# Substitutions in a minibinder against 8-oxo-dGTP diphosphatase

The target is 8-oxo-dGTP diphosphatase from Methylacidiphilum.

Target sequence: MTPIDSSSGMQHLGLRPEIPRFALTTDCVVIGFMPDSLHLLLIQRRNPPFQGMWALPGGFVEENEDLEEAALRELKEETNISPSRIVQIGAFGKPGRDPRGRVISIAFLLVMPFENLKPTAGDDAKKACFFPLNQLPLLAFDHQSIIAQGCQKLLFLLNGEKEDNPFALEKVDKKVFQKILKEALDKMSKKN

Starting binder: QFAAAYASDNFAKSERMNELFVEFYRQQRRARGLADDDPPDEGLDEELWAEFLRRNPEFRQPQ

Here is the predicted structure of the unmutated complex.
């Protein structure tokens, strides 16, 4: 006998259970660099949940846009930054990472010279500020995990021999940035 | 244009805050008869975030 539950009548009819509907967001790890420092761009949330907390620029993917398109749109809307290239970090889908519901975030990385970043807070954010990578504020959602993976991705790019690195990192002092990233990642892994 | 320096070790604190808030949020919605997959309510979400910060002052922002 097929059990009947509140999710749908599809099991009763021998059909598959109702297919869950997940929301998608994008979040962007934006790192501005100077010769001896790496800084992370964060926005201060205007709306609940986590109102007033710092978060990565991002938002919900709209029905008629692809993932990178959504990331670029949200970055422009929240910070007024319009880069030519971003790189995907990965997907973050742990149940409960967003208290509002079942939300998967597709995260992206942007790295560029600090002098080329002129962020201003957009319509949905109170502020947009750069933070030293080793002195981050309290973060909304699971954004600490996204930032850690973004730092790991950047460290990977700095260690590789990729000639077509989209961020043109071959001309920076790799040892300085590798040290900063390794120290930040070590700090991110420590318990209170 | 640079934010003031913050205290170190906010990574672990952020993870703890998120874990605590998600549990609090779900408990409070269930107490009001809402299922986990019911749509969010902006007014309730604002109330629950404010109440969470009242109960957990260590997560309030610096003044």

All structures and binding effects here come from computer prediction, not from measurement.

## Q1F/N18W/Q61N

How does this variant compare with the parent sequence, the best design so far?

Prediction: The modelled interaction is about unchanged, so the parent stays. Binder W18 lies against target R97, F141 and D142, and its hydrogen bond moves from the F141 backbone to that of R97. Binder N61 trades contact with target M53 for a hydrogen bond to the G52 backbone, while binder F1 finds no lasting partner.

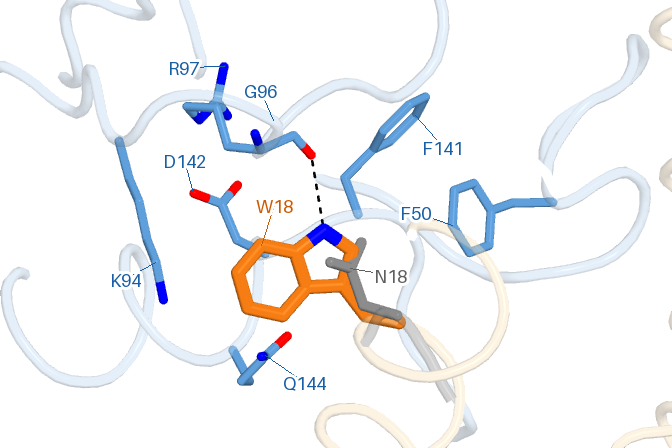
N18W near target R97, F141 and D142, with the old side chain gray, the new one orange and target residues blue. Throughout, dashed lines are the polar contacts of just the one model drawn; the text follows the consensus of the predictions, so the two can differ.

## A7M/F11W/D45K

What follows from two larger side chains and a charge reversal?

Prediction: Binding is expected to be much weaker, and the binder cannot be placed reliably. In the parent, binder F11 sits among target L136, Q144, I147 and M188. Enlarging it and nearby A7 might crowd this site, though D45K may also matter.

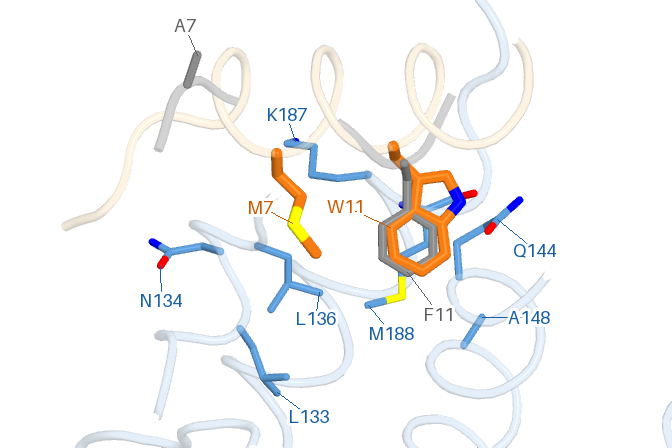
F11W and A7M near target L136, Q144 and M188.

## F21L/E46T/F59R

What happens when two phenylalanines and a glutamate are replaced?

Prediction: The variant is predicted to bind more weakly. Binder L21 keeps target F50 and P99 but loses P49, and binder R59 gives up target L138. Binder T46 still meets target P48. The binder shifts, perhaps because it has less nonpolar contact to hold it.

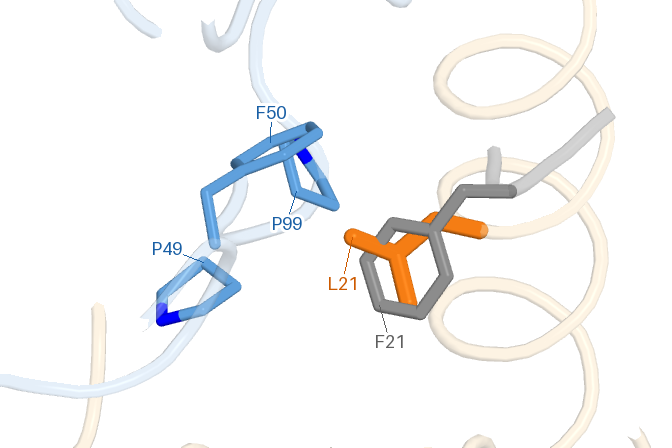
F21L with target P49, F50 and P99.

## N10Y/F11K/E46K

How do a tyrosine and two lysines fare?

Prediction: The modelled interaction gets far weaker, with no trustworthy arrangement. Putting charged binder K11 into the largely nonpolar site at target L136 and M188 is a plausible cause, but is not tested alone.

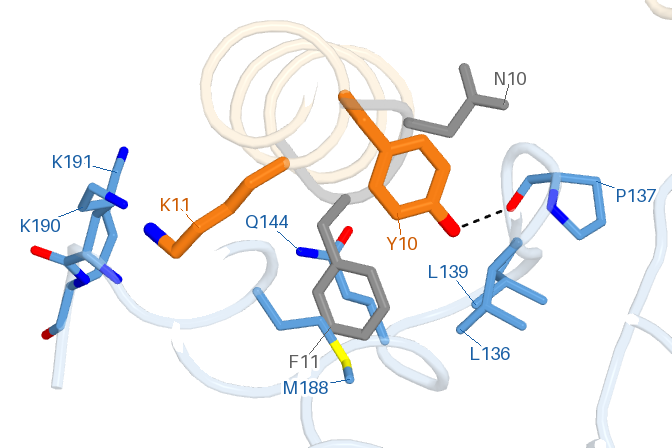
F11K and N10Y near target L136, P137, Q144 and M188.

## A5G/N18W/W49F

What does N18W do with different companions?

Prediction: This variant is predicted to bind more tightly and becomes the parent sequence. Binder W18 again covers target R97, F141 and D142. Binder F49 loses tryptophan's hydrogen bond to the target Q51 backbone but retains contact with F50, Q51 and M53. Binder E46 gains a hydrogen bond to target Q51, while binder G5 only grazes target Q135. No single substitution can be credited.

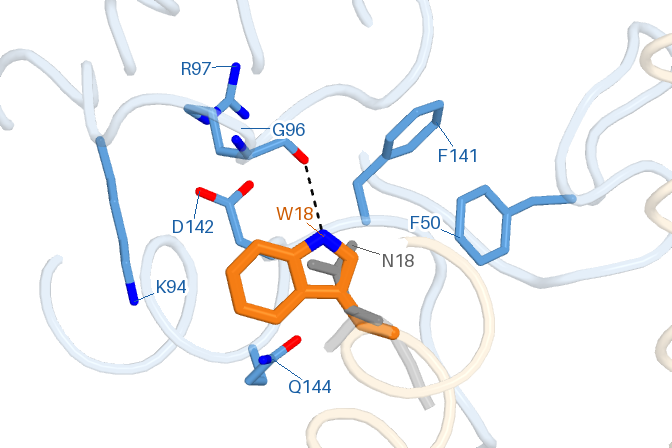
N18W among target F50, R97, F141 and D142.

## Y6F/W18N

What if asparagine returns and a tyrosine loses its hydroxyl?

Prediction: Modelled binding holds about level, and the parent stays. Binder N18 touches target F50 and F141 and keeps the hydrogen bond to the R97 backbone. Binder F6 reaches target F131, L136 and P137. Either tryptophan adds little here or F6 offsets its removal.

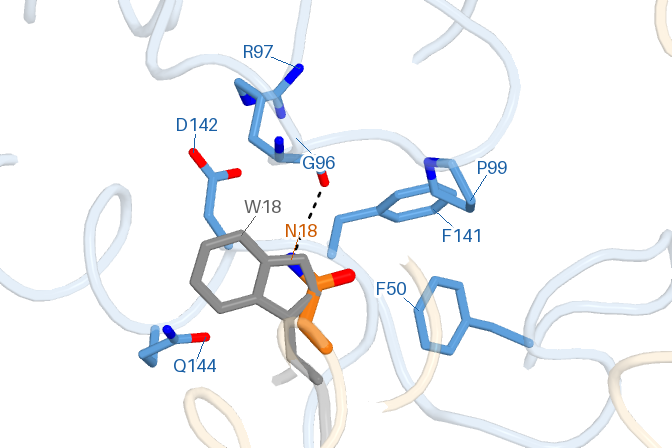
W18N near target F50, R97 and F141.

## D9E/P40S/E47A

What comes of changing a loop proline and two acidic residues?

Prediction: Much weaker binding is predicted, and the binder's position becomes uncertain. Of the three, only binder P40 has a steady partner in the parent, target R100. Proline restricts the backbone, so serine might loosen the loop.

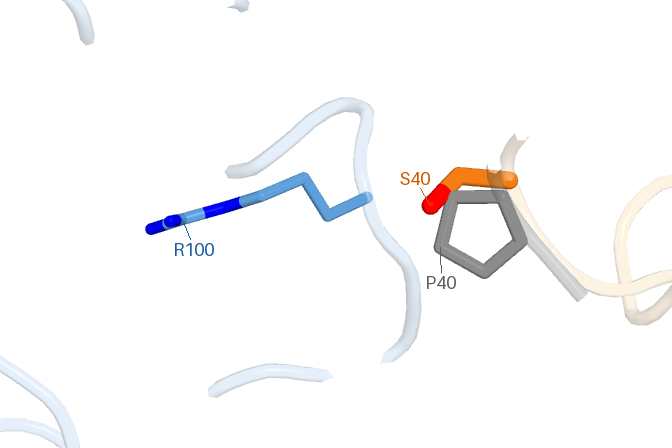
P40S beside target R100.

## K13G/R26S

What is the effect of shortening two basic residues?

Prediction: The modelled interaction weakens greatly. Binder K13 rests against target L138, a contact glycine loses, and binder S26 has no steady partner. The binder moves, and its N10 separates from target L136, P137 and L138. Glycine may also destabilize the helix.

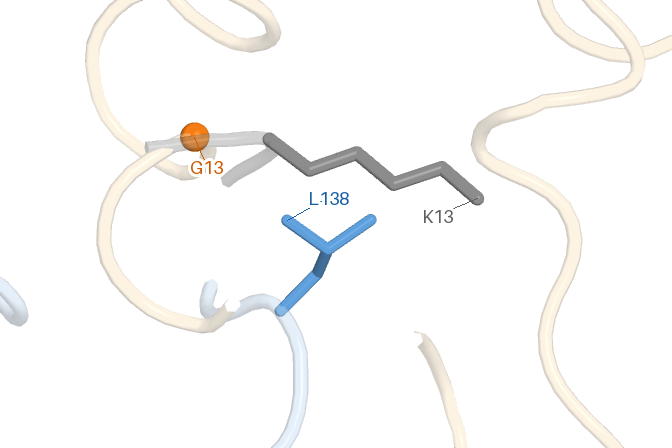
K13G beside target L138.

## F2I/A4K

How does the binder respond to substitutions near its N-terminus?

Prediction: The modelled interaction gets stronger, and both are carried forward. Binder I2 keeps target H39 and exchanges F130 for F114. Binder K4 reaches target P132 and Q135, where alanine only brushed Q135. Binder Q1 and G5 gain backbone hydrogen bonds to target F130 and Q135, respectively, suggesting a better-seated helix end.

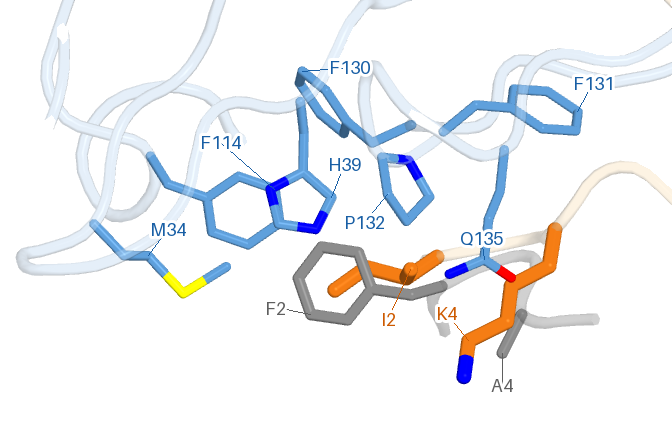
F2I and A4K near target H39, F114, P132 and Q135.

## E42H/Q61E

What if one glutamate is removed and another introduced?

Prediction: The variant is predicted to bind far more weakly. Binder H42 keeps target P48. Binder E61 stays by target M53 but swaps a hydrogen bond to W54 for one to the L138 backbone. Binder K4 and G5 lose their new contacts. These changes do not clearly explain so large a drop.

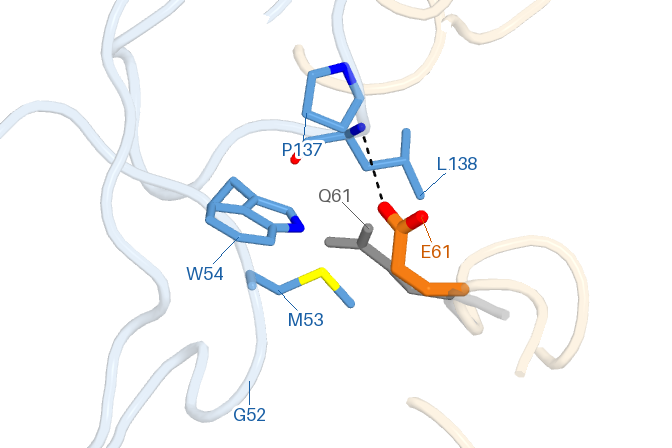
Q61E near target M53, W54 and L138.

## E15R/L53F

How do a charge reversal and an added ring compare with the parent?

Prediction: Computed binding becomes much weaker. Binder E15 forms a salt bridge with target K191, which arginine cannot make, although it hydrogen-bonds to the target M188 backbone. Binder F53 scarcely meets target M53, which leucine contacted. Either loss could contribute.

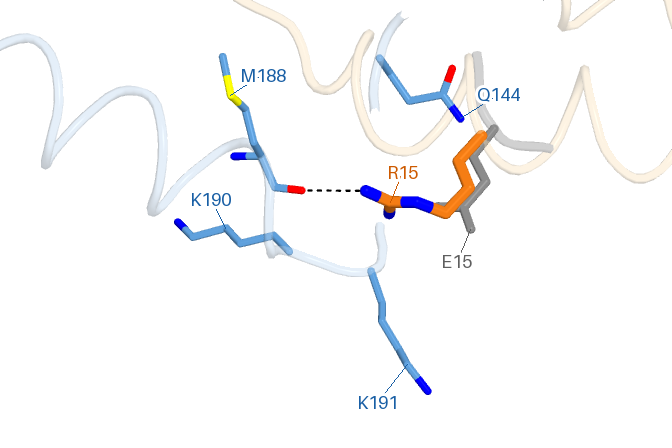
E15R near target Q144, M188 and K191.

## G5T/K13E/E42L

What happens with threonine, glutamate and leucine at these positions?

Prediction: The modelled interaction gets much weaker. Binder T5 lacks glycine's backbone hydrogen bond to target Q135, and binder K4 leaves target P132 and Q135. Binder E13 and L42 retain target L138 and P48, respectively. A disturbed helix end or the charge reversal might be responsible.

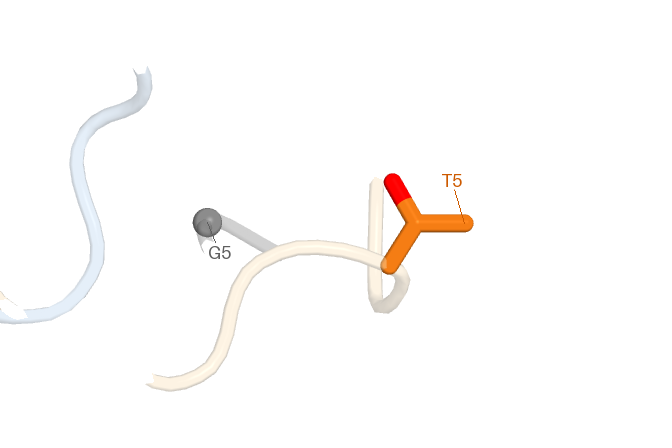
G5T, with the old binder overlaid on the new pose and no target residue near enough to draw.

## F11W/K13E/L53V

How do F11W and K13E behave together with a valine?

Prediction: Far weaker binding is expected. Binder W11 keeps most of its site and hydrogen-bonds to the target P137 backbone, but the binder shifts. Its E13 only skims target L138, and its V53 loses target M53. An added hydrogen bond does not guarantee a better fit.

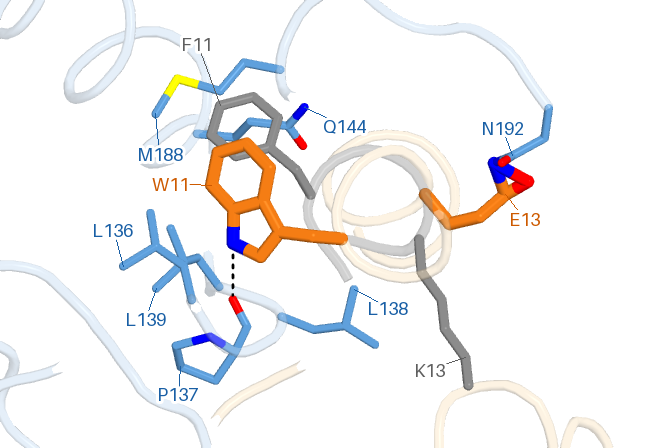
F11W and K13E near target L136, P137, L138 and M188.

## F11L/A12V/Y25H

What follows when two aromatic residues shrink and an alanine grows?

Prediction: The variant is predicted to bind much more weakly, with no dependable placement. Binder F11 and Y25 normally cover the target M188 site and P99, respectively. Smaller replacements may cover them poorly, and valine favors helices less than alanine does.

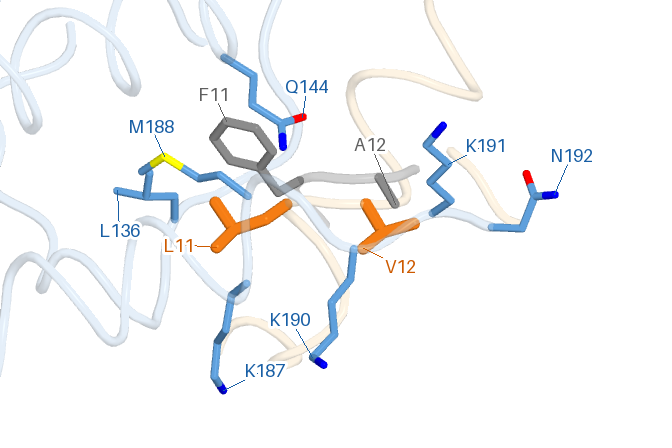
F11L and A12V near target L136, Q144, M188 and K191.

## Q1W/A12E/F49L

What does this mix of size and charge changes do?

Prediction: The modelled interaction is far weaker. Binder W1 preserves the backbone hydrogen bond to target F130, and binder E12 meets target K191. Binder L49 keeps target F50 and M53 but loses Q51, while binder K4 and G5 lose their contacts. The main cause is unclear.

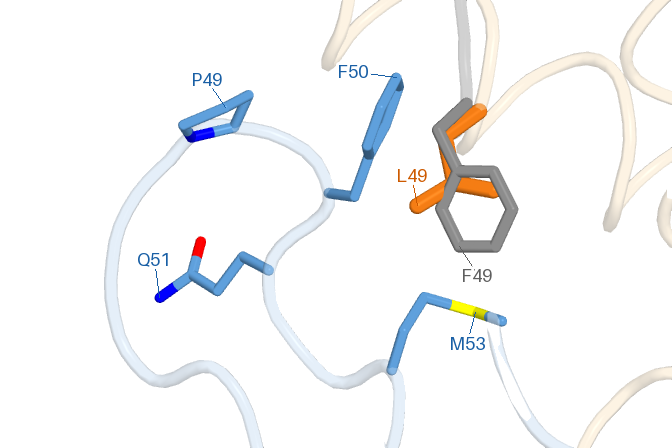
F49L with target F50, Q51 and M53.

## Y25R/E46M/F49D

How does the variant fare with charges replacing two rings and methionine replacing glutamate?

Prediction: It is predicted to bind more weakly. Binder R25 hydrogen-bonds to the target P99 backbone, and binder D49 to the backbones of target F50 and Q51. However, D49 loses target M53, and binder M46 lacks glutamate's hydrogen bond to target Q51. The new polar contacts may not repay the lost aromatic surface.

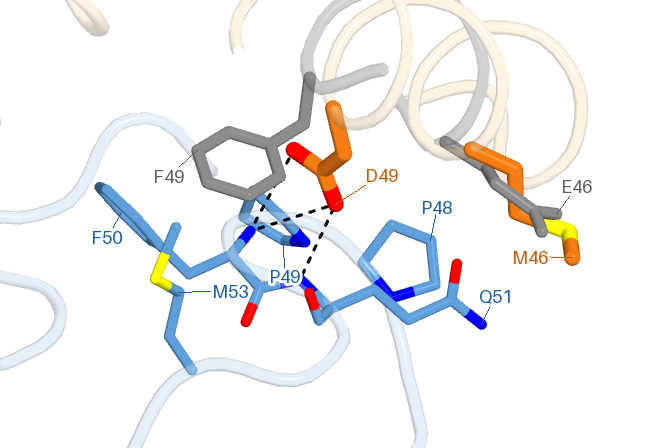
F49D and E46M near target P48, F50, Q51 and M53.

## E15L/Y25T

What is the effect of leucine and threonine along the first helix?

Prediction: Modelled binding weakens sharply, and no reliable complex emerges. Binder L15 cannot form the salt bridge to target K191, and binder T25 offers target P99 less surface than tyrosine. Their separate effects are unknown.

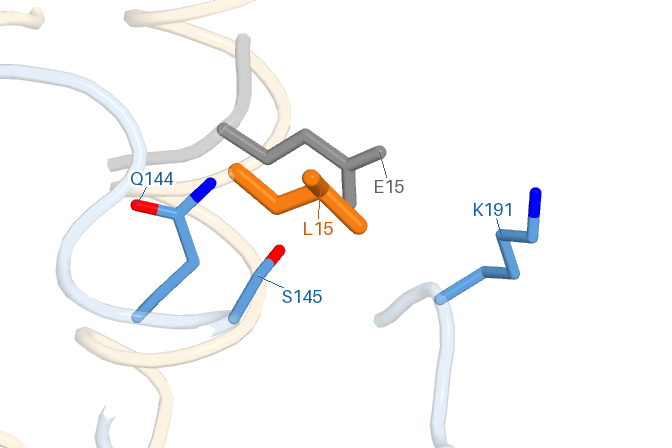
E15L near target Q144, S145 and K191.

## N10F/W18L

What happens when two hydrogen-bonding side chains become purely nonpolar?

Prediction: The variant is predicted to bind more tightly and becomes the parent sequence. Binder F10 gives up asparagine's hydrogen bond to the target L136 backbone and settles among L136, L139, Q144 and M188. Binder F11 leaves target L136 and gains S145. Binder L18 loses the hydrogen bond to target R97 but touches F50, R97, F141 and D142. Better nonpolar packing probably outweighs the lost bonds, though neither substitution is isolated.

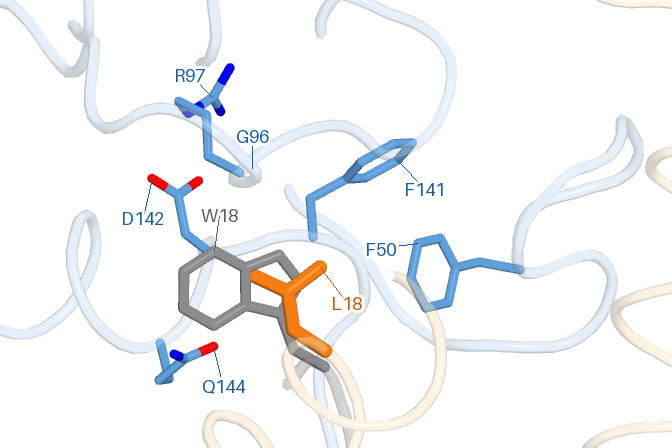
W18L among target F50, R97, F141 and D142.

## The resulting binder

The best design carries F2I/A4K/A5G/N10F/N18L/W49F. It is predicted to bind far more tightly than the starting binder, with a confidently modelled interface.

Final sequence: QIAKGYASDFFAKSERMLELFVEFYRQQRRARGLADDDPPDEGLDEELFAEFLRRNPEFRQPQ

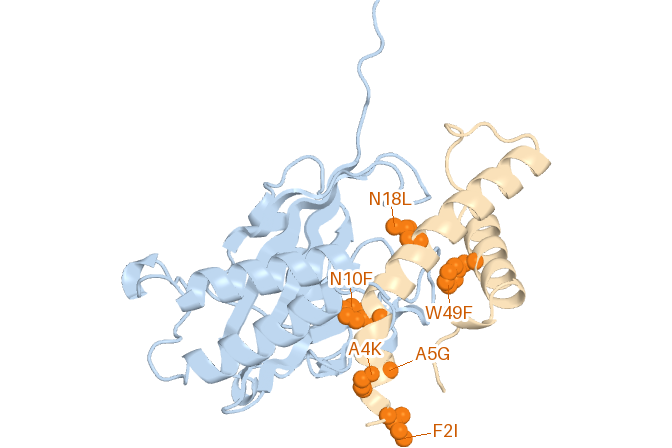
The whole final complex, with the target pale blue, the binder pale orange and side chains that differ from the start as orange spheres.

## What the target wants from a binder

The predictions favor broad nonpolar contact along the binder's first helix. Phenylalanines at binder positions 10 and 11 share the target surface formed by L136, L139, Q144, S145 and M188. Binder M17, L18 and F21 surround target F50, and binder F21, V22 and Y25 cover target P99. Position 18 accepts asparagine, tryptophan or leucine.

Polar residues complete this face. Binder K13 lies against target L138, binder S14 hydrogen-bonds to the target L139 backbone, and binder E15 meets target Q144. Beyond this helix, the predictions favor proline at binder position 40 beside target R100, glutamate at 46 by target P48 and Q51, and an aromatic ring at 49 against target F50, Q51 and M53. Binder I2 and K4 arrive with a predicted gain but are not among the final interface's main contacts.

Every variant replacing binder F11, K13, E15, F21, Y25 or P40 is predicted to bind more weakly, as are those with leucine or aspartate at 49. Each carries other substitutions too, so these warnings are provisional. Overall, the predictions favor keeping those residues and avoiding exchanges of well-fitted aromatic rings for charged side chains.